# Mutating a nanobody against a DUF427 domain protein

The target was a DUF427 domain-containing protein from Gammaproteobacteria: MSDRPIKQPGPDHPIDIHPTPGRVVVIADGAIVADSRATLTVSEAGLPDVYYIPRADTDLSLLTPTPLKTYCPYKGEASYFSLPGEQGENAVWSYPKPFPAVAQIKEYLAFYPERVEDIRILPEA

The starting binder was this nanobody (VHH): QLQLVESGGGLVQAGGSMRLSCAASRNVQTFAVGWHRQAPGKQRELVAKINGGRTDYADSVKGRFTISRDNTKNTVYLQMNSLKVEDTAVYYCAAFGYSDENGYWGQGTQVTVSS

Computed backbone of the complex, before any changes:
Amino acid sequence: MSDRPIKQPGPDHPIDIHPTPGRVVVIADGAIVADSRATLTVSEAGLPDVYYIPRADTDLSLLTPTPLKTYCPYKGEASYFSLPGEQGENAVWSYPKPFPAVAQIKEYLAFYPERVEDIRILPEA
Amino acid sequence: QLQLVESGGGLVQAGGSMRLSCAASRNVQTFAVGWHRQAPGKQRELVAKINGGRTDYADSVKGRFTISRDNTKNTVYLQMNSLKVEDTAVYYCAAFGYSDENGYWGQGTQVTVSS
């Protein structure tokens, strides 16, 4: 039987979620996958910042659901999608039922930077 | 695929300054990018890291070294001031994606500080 621990963010593992200033554009395999001014930035412990993009600002026709699931004791279970292109397998994740501490990112889409062509963060005008 | 090329190394006298550049083949704003160094016979050590808007430094270089990033040039810099002989090393630029254990590494640039 698997026990999946549930942990709360705190001083030992801080999680901060805030609106991303400006515009975030994700490019994969020559196509614009996402283009948003409503992105959330998640800053988590010592990890690189992750940019969570609303589905409304994403071209969902480019995403293919996969059976991969992963588990984070702070955020919950992630579901995955693939993008077109050589590096696109399981390049996108989302938390359909996130734990309360990160409820703000529910169903937002996050992209591995190493599995897309570019993630551009453009300042506000 | 991400390529990194370091430049700016060379010979400098103790007390001097030098700026290293790490040119990336694409935007690295969403990577954790750092400078590492390796002196002869020593283990490679992290010197400075930039992650989002946050920077972090090894204790041995705090107050003397500054990491910065110019996203319009896809370039990360290491400004090294008040150089000491013990700063002599090969300096490597490295970039790590979200779950990339191995990262992307440049070939390194030699920094030699003479007394």

Every structure and binding call below came from prediction, and none was measured. Residues are numbered sequentially along each chain, not by an antibody scheme.

The site combined two target loops, Gly46 to Asp49 and Tyr112 to Val116, with neighbouring strands. In the starting model, the nanobody's CDR1 lay across Pro113 and the Asp118 to Ile121 strand, and also reached Pro48. CDR2 made polar contacts around Asp49, while CDR3 met Leu47, Val50, Trp93, Tyr112 and Glu114. Each mutant was built on the best design so far, called the parent, and compared with it.

## Q29Y

The predicted verdict on Q29Y was a much poorer binder. In the parent, Gln29 of CDR1 rested against target Ile121. With tyrosine there, the nanobody could not be placed reliably. The ring may have been too bulky for that stretch of strand, but there were no dependable contacts to check this against.

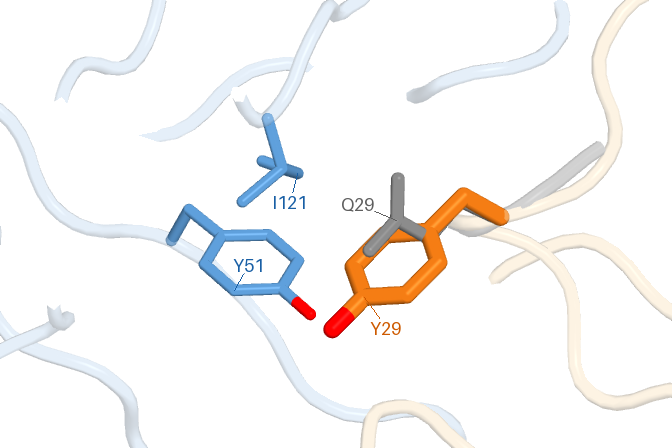
Q29Y beside target Tyr51 and Ile121, with the old side chain in gray, the new one in orange and target residues in blue. Throughout, dashed lines are the polar contacts of just the one model drawn; only those that persist from model to model count as bonds in the text.

## Q29L

Compared with the parent, Q29L was predicted to reduce affinity sharply. Leucine looks like a natural partner for target Ile121, yet this mutant also lacked a trustworthy pose. Ring bulk could not explain both results, which suggested that glutamine's polar amide mattered. Gln29 stayed.

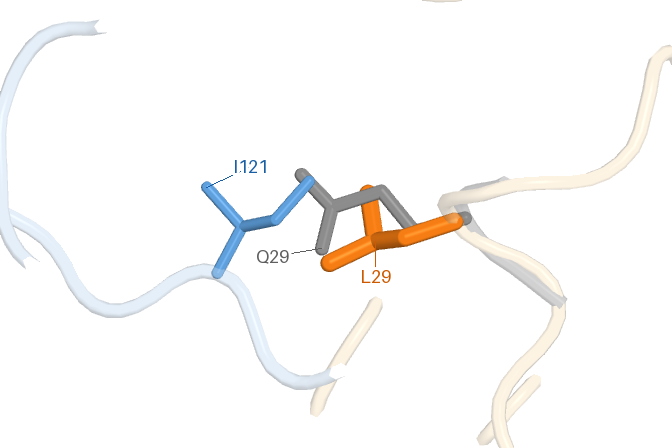
Q29L next to target Ile121.

## Y98L

With Y98L, modelled affinity worsened. Tyr98 of CDR3 had covered a hydrophobic patch formed by target Leu47, Val50, Trp93 and Tyr112, and the mutant gave no convincing complex. Leucine is hydrophobic too, but it probably lacked the reach and flat face needed to span that patch.

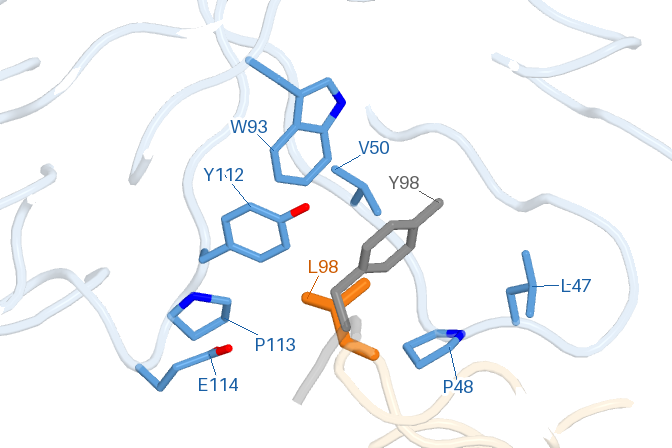
Y98L among target Leu47, Pro48, Val50, Trp93, Tyr112, Pro113 and Glu114.

## F31Y

The F31Y mutant came out as a better predicted binder and became the parent. Phe31 of CDR1 had touched target Pro113 and Glu114, whereas tyrosine kept only the proline contact. Nearby, binder Asn27 gained hydrogen bonds to target Asp118 and the backbone of Ile119. The added hydroxyl had no evident partner on the target, so the benefit may have come indirectly, through the way CDR1 settled.

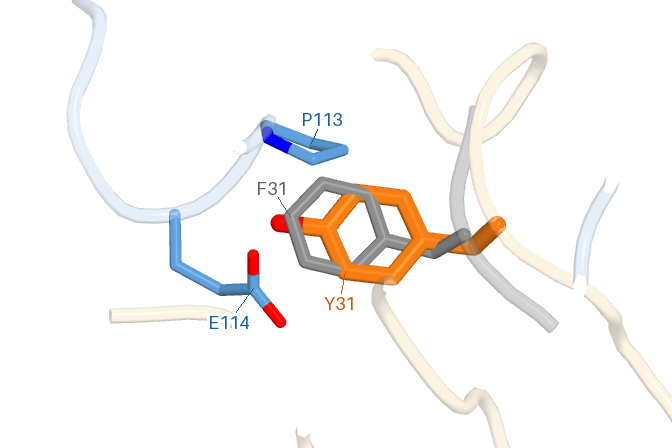
F31Y with target Pro113 and Glu114.

## A32L

A32L was predicted to enhance affinity greatly over the parent, and it was carried forward alongside F31Y. Both alanine and leucine at this CDR1 position sat against target Pro48. The partner was unchanged, but leucine presumably covered more of the proline's nonpolar ring than a lone methyl could.

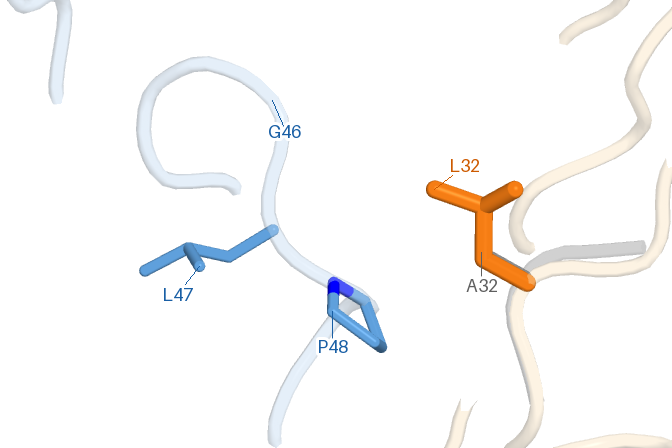
A32L beside target Gly46, Leu47 and Pro48.

## R54Y

Next came R54Y, and computed affinity fell steeply. Arg54 of CDR2 had formed a salt bridge with target Asp49 and a hydrogen bond with Ser43. Tyrosine only grazed those two residues and His18. The likely cost was trading a positive charge beside a carboxylate for a neutral ring with little to lean on.

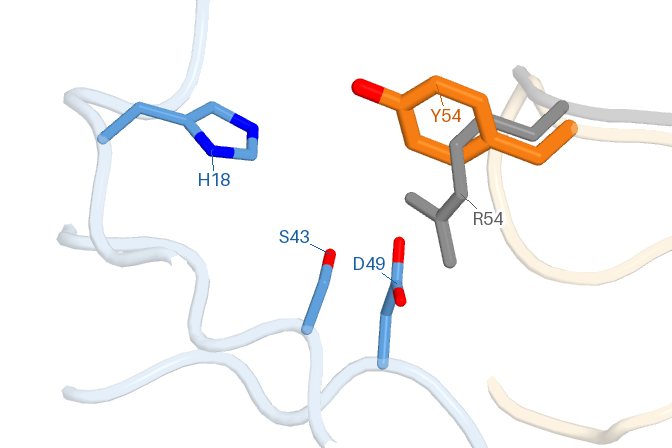
R54Y near target His18, Ser43 and Asp49.

## T30W

The prediction for T30W was a badly impaired binder. Thr30 of CDR1 had nestled among target Tyr51, Pro113 and Ile119. Tryptophan kept those neighbours and reached Val24 as well, but binder Asn27 lost its hydrogen bond to target Asp118. The large indole may have nudged the loop out of position, costing more than the extra packing returned.

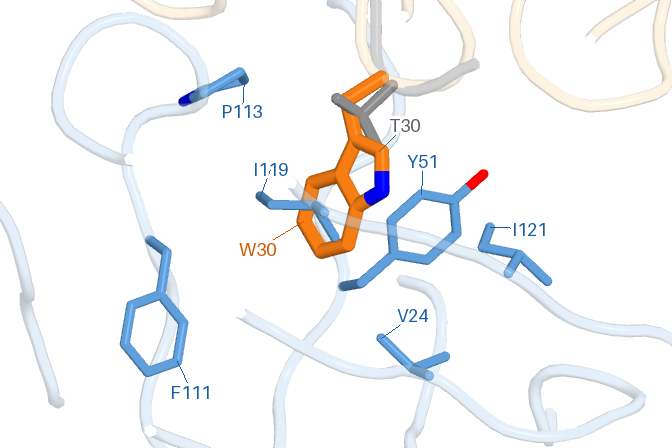
T30W among target Val24, Tyr51, Phe111, Pro113, Ile119 and Ile121.

## N51Y

Relative to the parent, N51Y was expected to weaken binding severely. Asn51 of CDR2 had hydrogen-bonded to the backbone of target Leu47 and Asp49 while lying against Pro48. No reliable binding mode emerged for the mutant. A short amide can both donate and accept hydrogen bonds close to a backbone, a geometry that tyrosine probably could not reproduce.

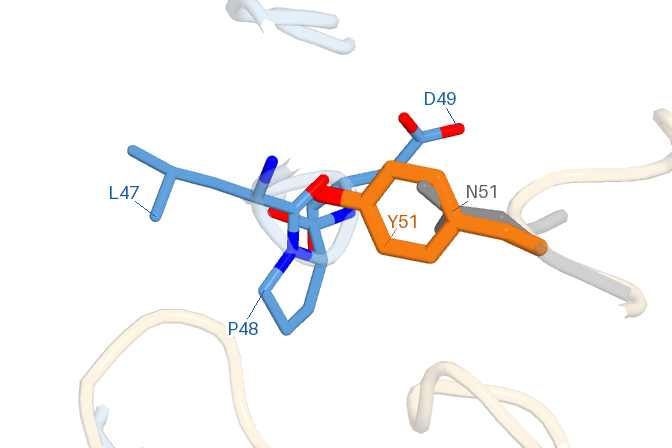
N51Y laid onto the parent's pose, with target Leu47, Pro48 and Asp49.

## Q29M

With Q29M, predicted affinity dropped a long way. In this parent, binder Gln29 both touched target Ile121 and hydrogen-bonded to its backbone. Methionine preserved the packing but lost the bond. Because it is close to glutamine in size and flexibility, this strengthened the inference that tyrosine and leucine had also suffered for lack of the amide.

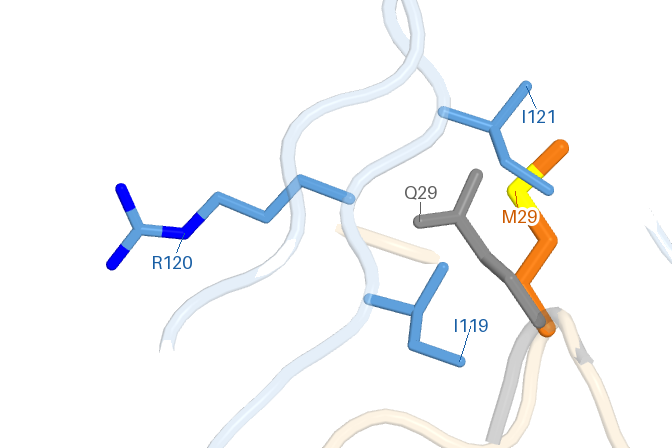
Q29M along target Ile119, Arg120 and Ile121.

## T30E

The computed verdict on T30E was a far weaker binder. Binder Thr30 had fitted against target Tyr51, Pro113 and Ile119, whereas the glutamate mutant's placement was uncertain. Burying a charge among those largely nonpolar groups would probably be costly. Together with T30W, this pointed to a preference for a small, uncharged residue.

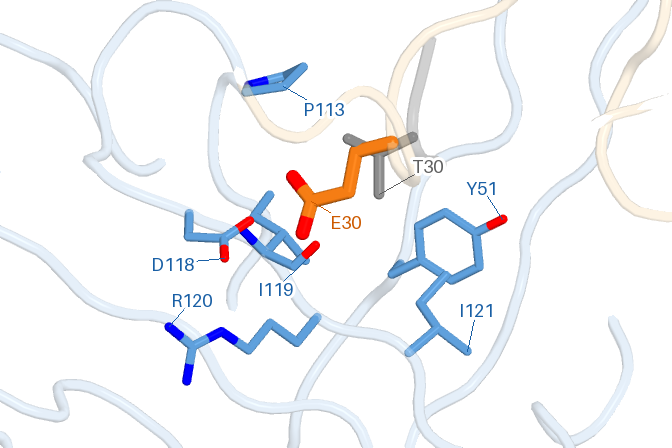
T30E laid onto the parent's pose, with target Tyr51, Pro113, Asp118, Ile119, Arg120 and Ile121.

## G97R

G97R was predicted to leave affinity far below the parent's. Gly97 of CDR3 had only brushed target Pro48, Pro113 and Glu114, and the arginine mutant had no well-defined pose. A nearby glutamate can make arginine tempting, but there was probably too little room between the two target loops for such a long side chain.

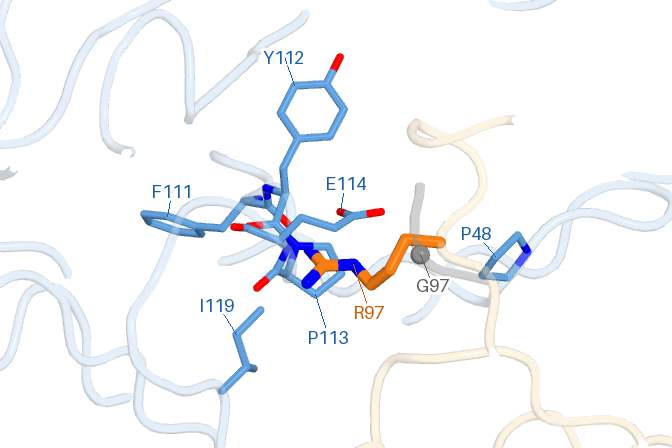
G97R laid onto the parent's pose, with target Pro48, Phe111, Tyr112, Pro113, Glu114 and Ile119.

## Y31F

After the reversion Y31F, modelled affinity was about the same. Phenylalanine kept target Pro113 and regained Glu114. Elsewhere, binder Thr30 picked up target Ile121, while binder Arg26 lost a hydrogen bond to the backbone of target Glu117. These changes may have cancelled out. With Leu32 now in the binder, tyrosine's earlier advantage was no longer apparent, though the parent retained Tyr31.

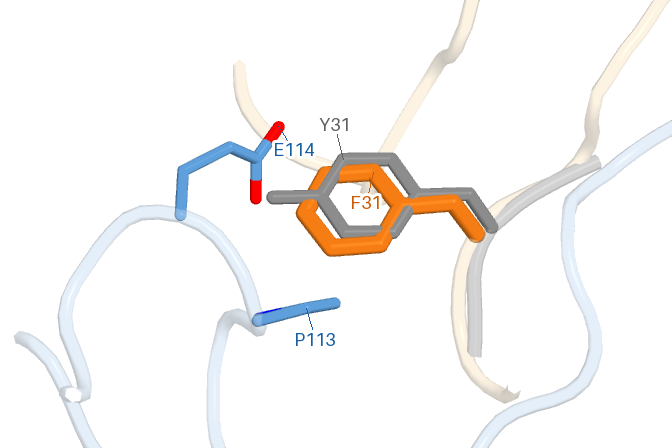
Y31F with target Pro113 and Glu114.

## S99W

The S99W mutant was predicted to be a roughly equivalent binder. Ser99 of CDR3 had leaned on target Tyr112, and tryptophan touched both Tyr112 and Glu114. The position apparently had room for a large ring, but the added contact brought no clear benefit, so serine stayed.

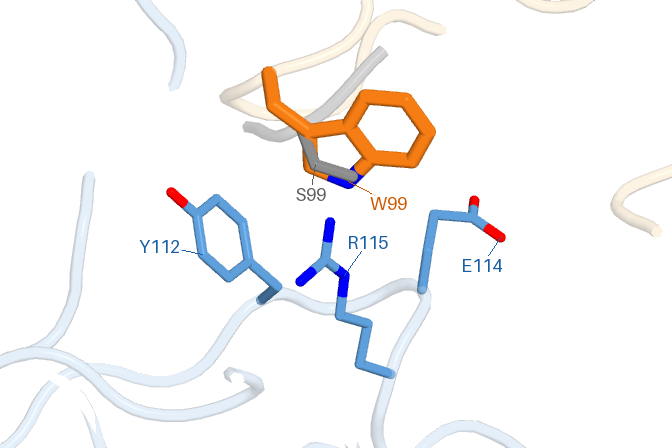
S99W near target Tyr112, Glu114 and Arg115.

## G97A

Compared with the parent, G97A was predicted to enhance affinity, and the mutation was kept. Where glycine had made only glancing contact, alanine sat against target Pro113 and Glu114. Binder Tyr104 also gained a hydrogen bond to that glutamate. A methyl plausibly filled a gap too small for arginine, and replacing a flexible glycine may have steadied CDR3.

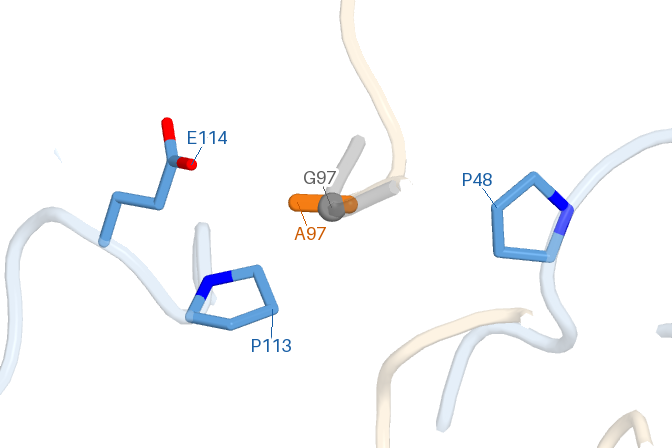
G97A beside target Pro48, Pro113 and Glu114.

## N27Y

Next was N27Y, and expected affinity worsened greatly. Asn27 of CDR1 had hydrogen-bonded to target Asp118 and the backbone of Ile119. Tyrosine instead lay along Asp118, Ile119 and Arg120 and bonded to the backbone of Ile121. The wider contact apparently could not replace the short amide's bonds to this strand.

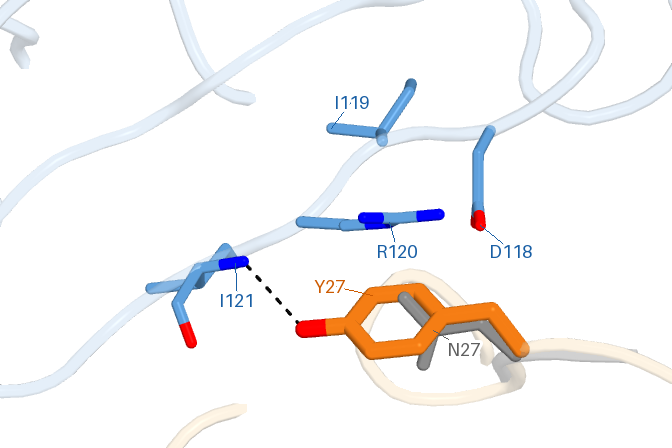
N27Y along target Asp118, Ile119, Arg120 and Ile121.

## R26N

The call on R26N was a much weaker predicted binder. In this parent, Arg26 of CDR1 only skimmed target Pro113, Glu114 and Val116. Asparagine made a hydrogen bond to the backbone of target Glu117, but target Glu114 lost both its packing with binder Ala97 and its hydrogen bond with binder Tyr104. Arginine's own contacts did not explain so large a loss. Its charge may have suited this acidic stretch, or the new bond may have shifted the pose.

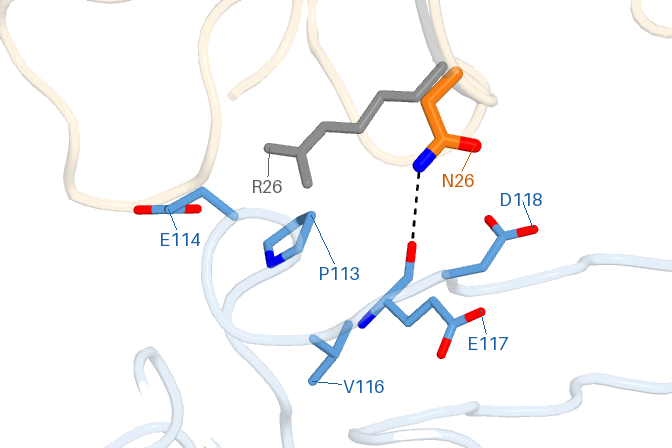
R26N near target Pro113, Glu114, Val116, Glu117 and Asp118.

## L32N

L32N was predicted to reduce affinity heavily relative to the parent. Like binder Leu32, asparagine touched target Pro48, and it added a hydrogen bond to the backbone of Gly46. The two side chains are similar in shape, so this result and A32L together suggested that the proline needed nonpolar cover. The new bond probably did not repay the cost of stripping water from the amide.

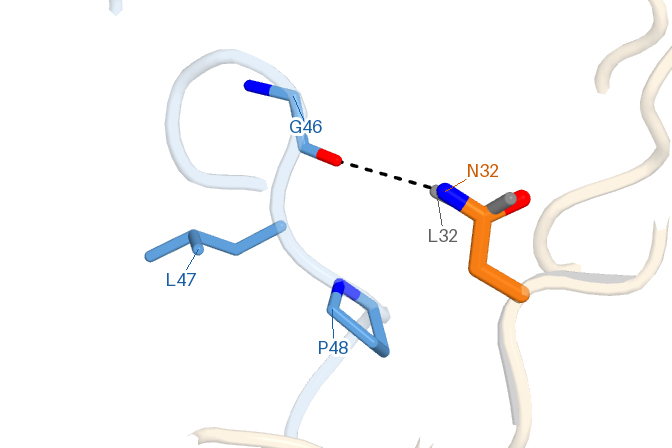
L32N beside target Gly46, Leu47 and Pro48.

## The resulting design and what this target wants

The best design carried F31Y, A32L and G97A. It was predicted to bind far better than the start, and its interface was modelled with confidence.

Its sequence was: QLQLVESGGGLVQAGGSMRLSCAASRNVQTYLVGWHRQAPGKQRELVAKINGGRTDYADSVKGRFTISRDNTKNTVYLQMNSLKVEDTAVYYCAAFAYSDENGYWGQGTQVTVSS

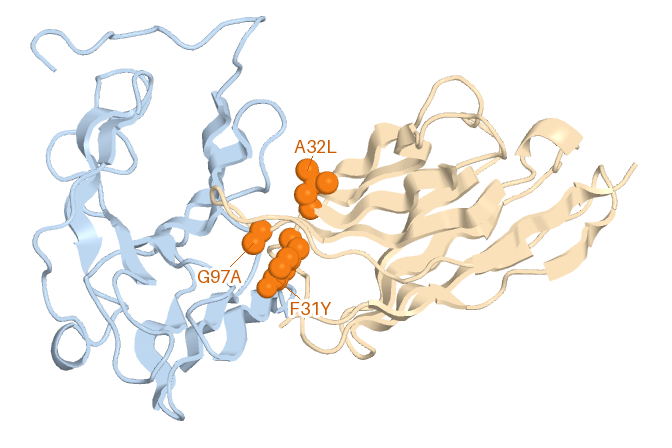
The whole final complex, with the target in pale blue, the binder in pale orange and the side chains changed by F31Y, A32L and G97A as orange spheres.

The predictions favored nonpolar side chains sized to fit the target's two prolines: binder Leu32 on Pro48, and the small Ala97 against Pro113. Binder position 30 did best with a compact, neutral threonine, and position 98 with a tyrosine over target Leu47, Val50 and Trp93. Position 31 accepted tyrosine or phenylalanine once Leu32 was present, and position 99 tolerated serine or tryptophan.

Where the target offered backbone, the predictions favored amides: binder Asn27 and Gln29 along the Asp118 to Ile121 strand, and binder Asn51 at the Leu47 to Asp49 loop. They also favored keeping binder Arg26 and Arg54 near the target's acidic residues.

The changes to avoid, by these predictions, were hydrophobic or aromatic replacements for those amides, loss of either arginine, bulky or charged residues at binder positions 30 and 97, and a tiny or polar residue at 32. Extra contacts alone were a poor guide, since T30W, N27Y and L32N each made new ones and all were predicted to bind much more weakly.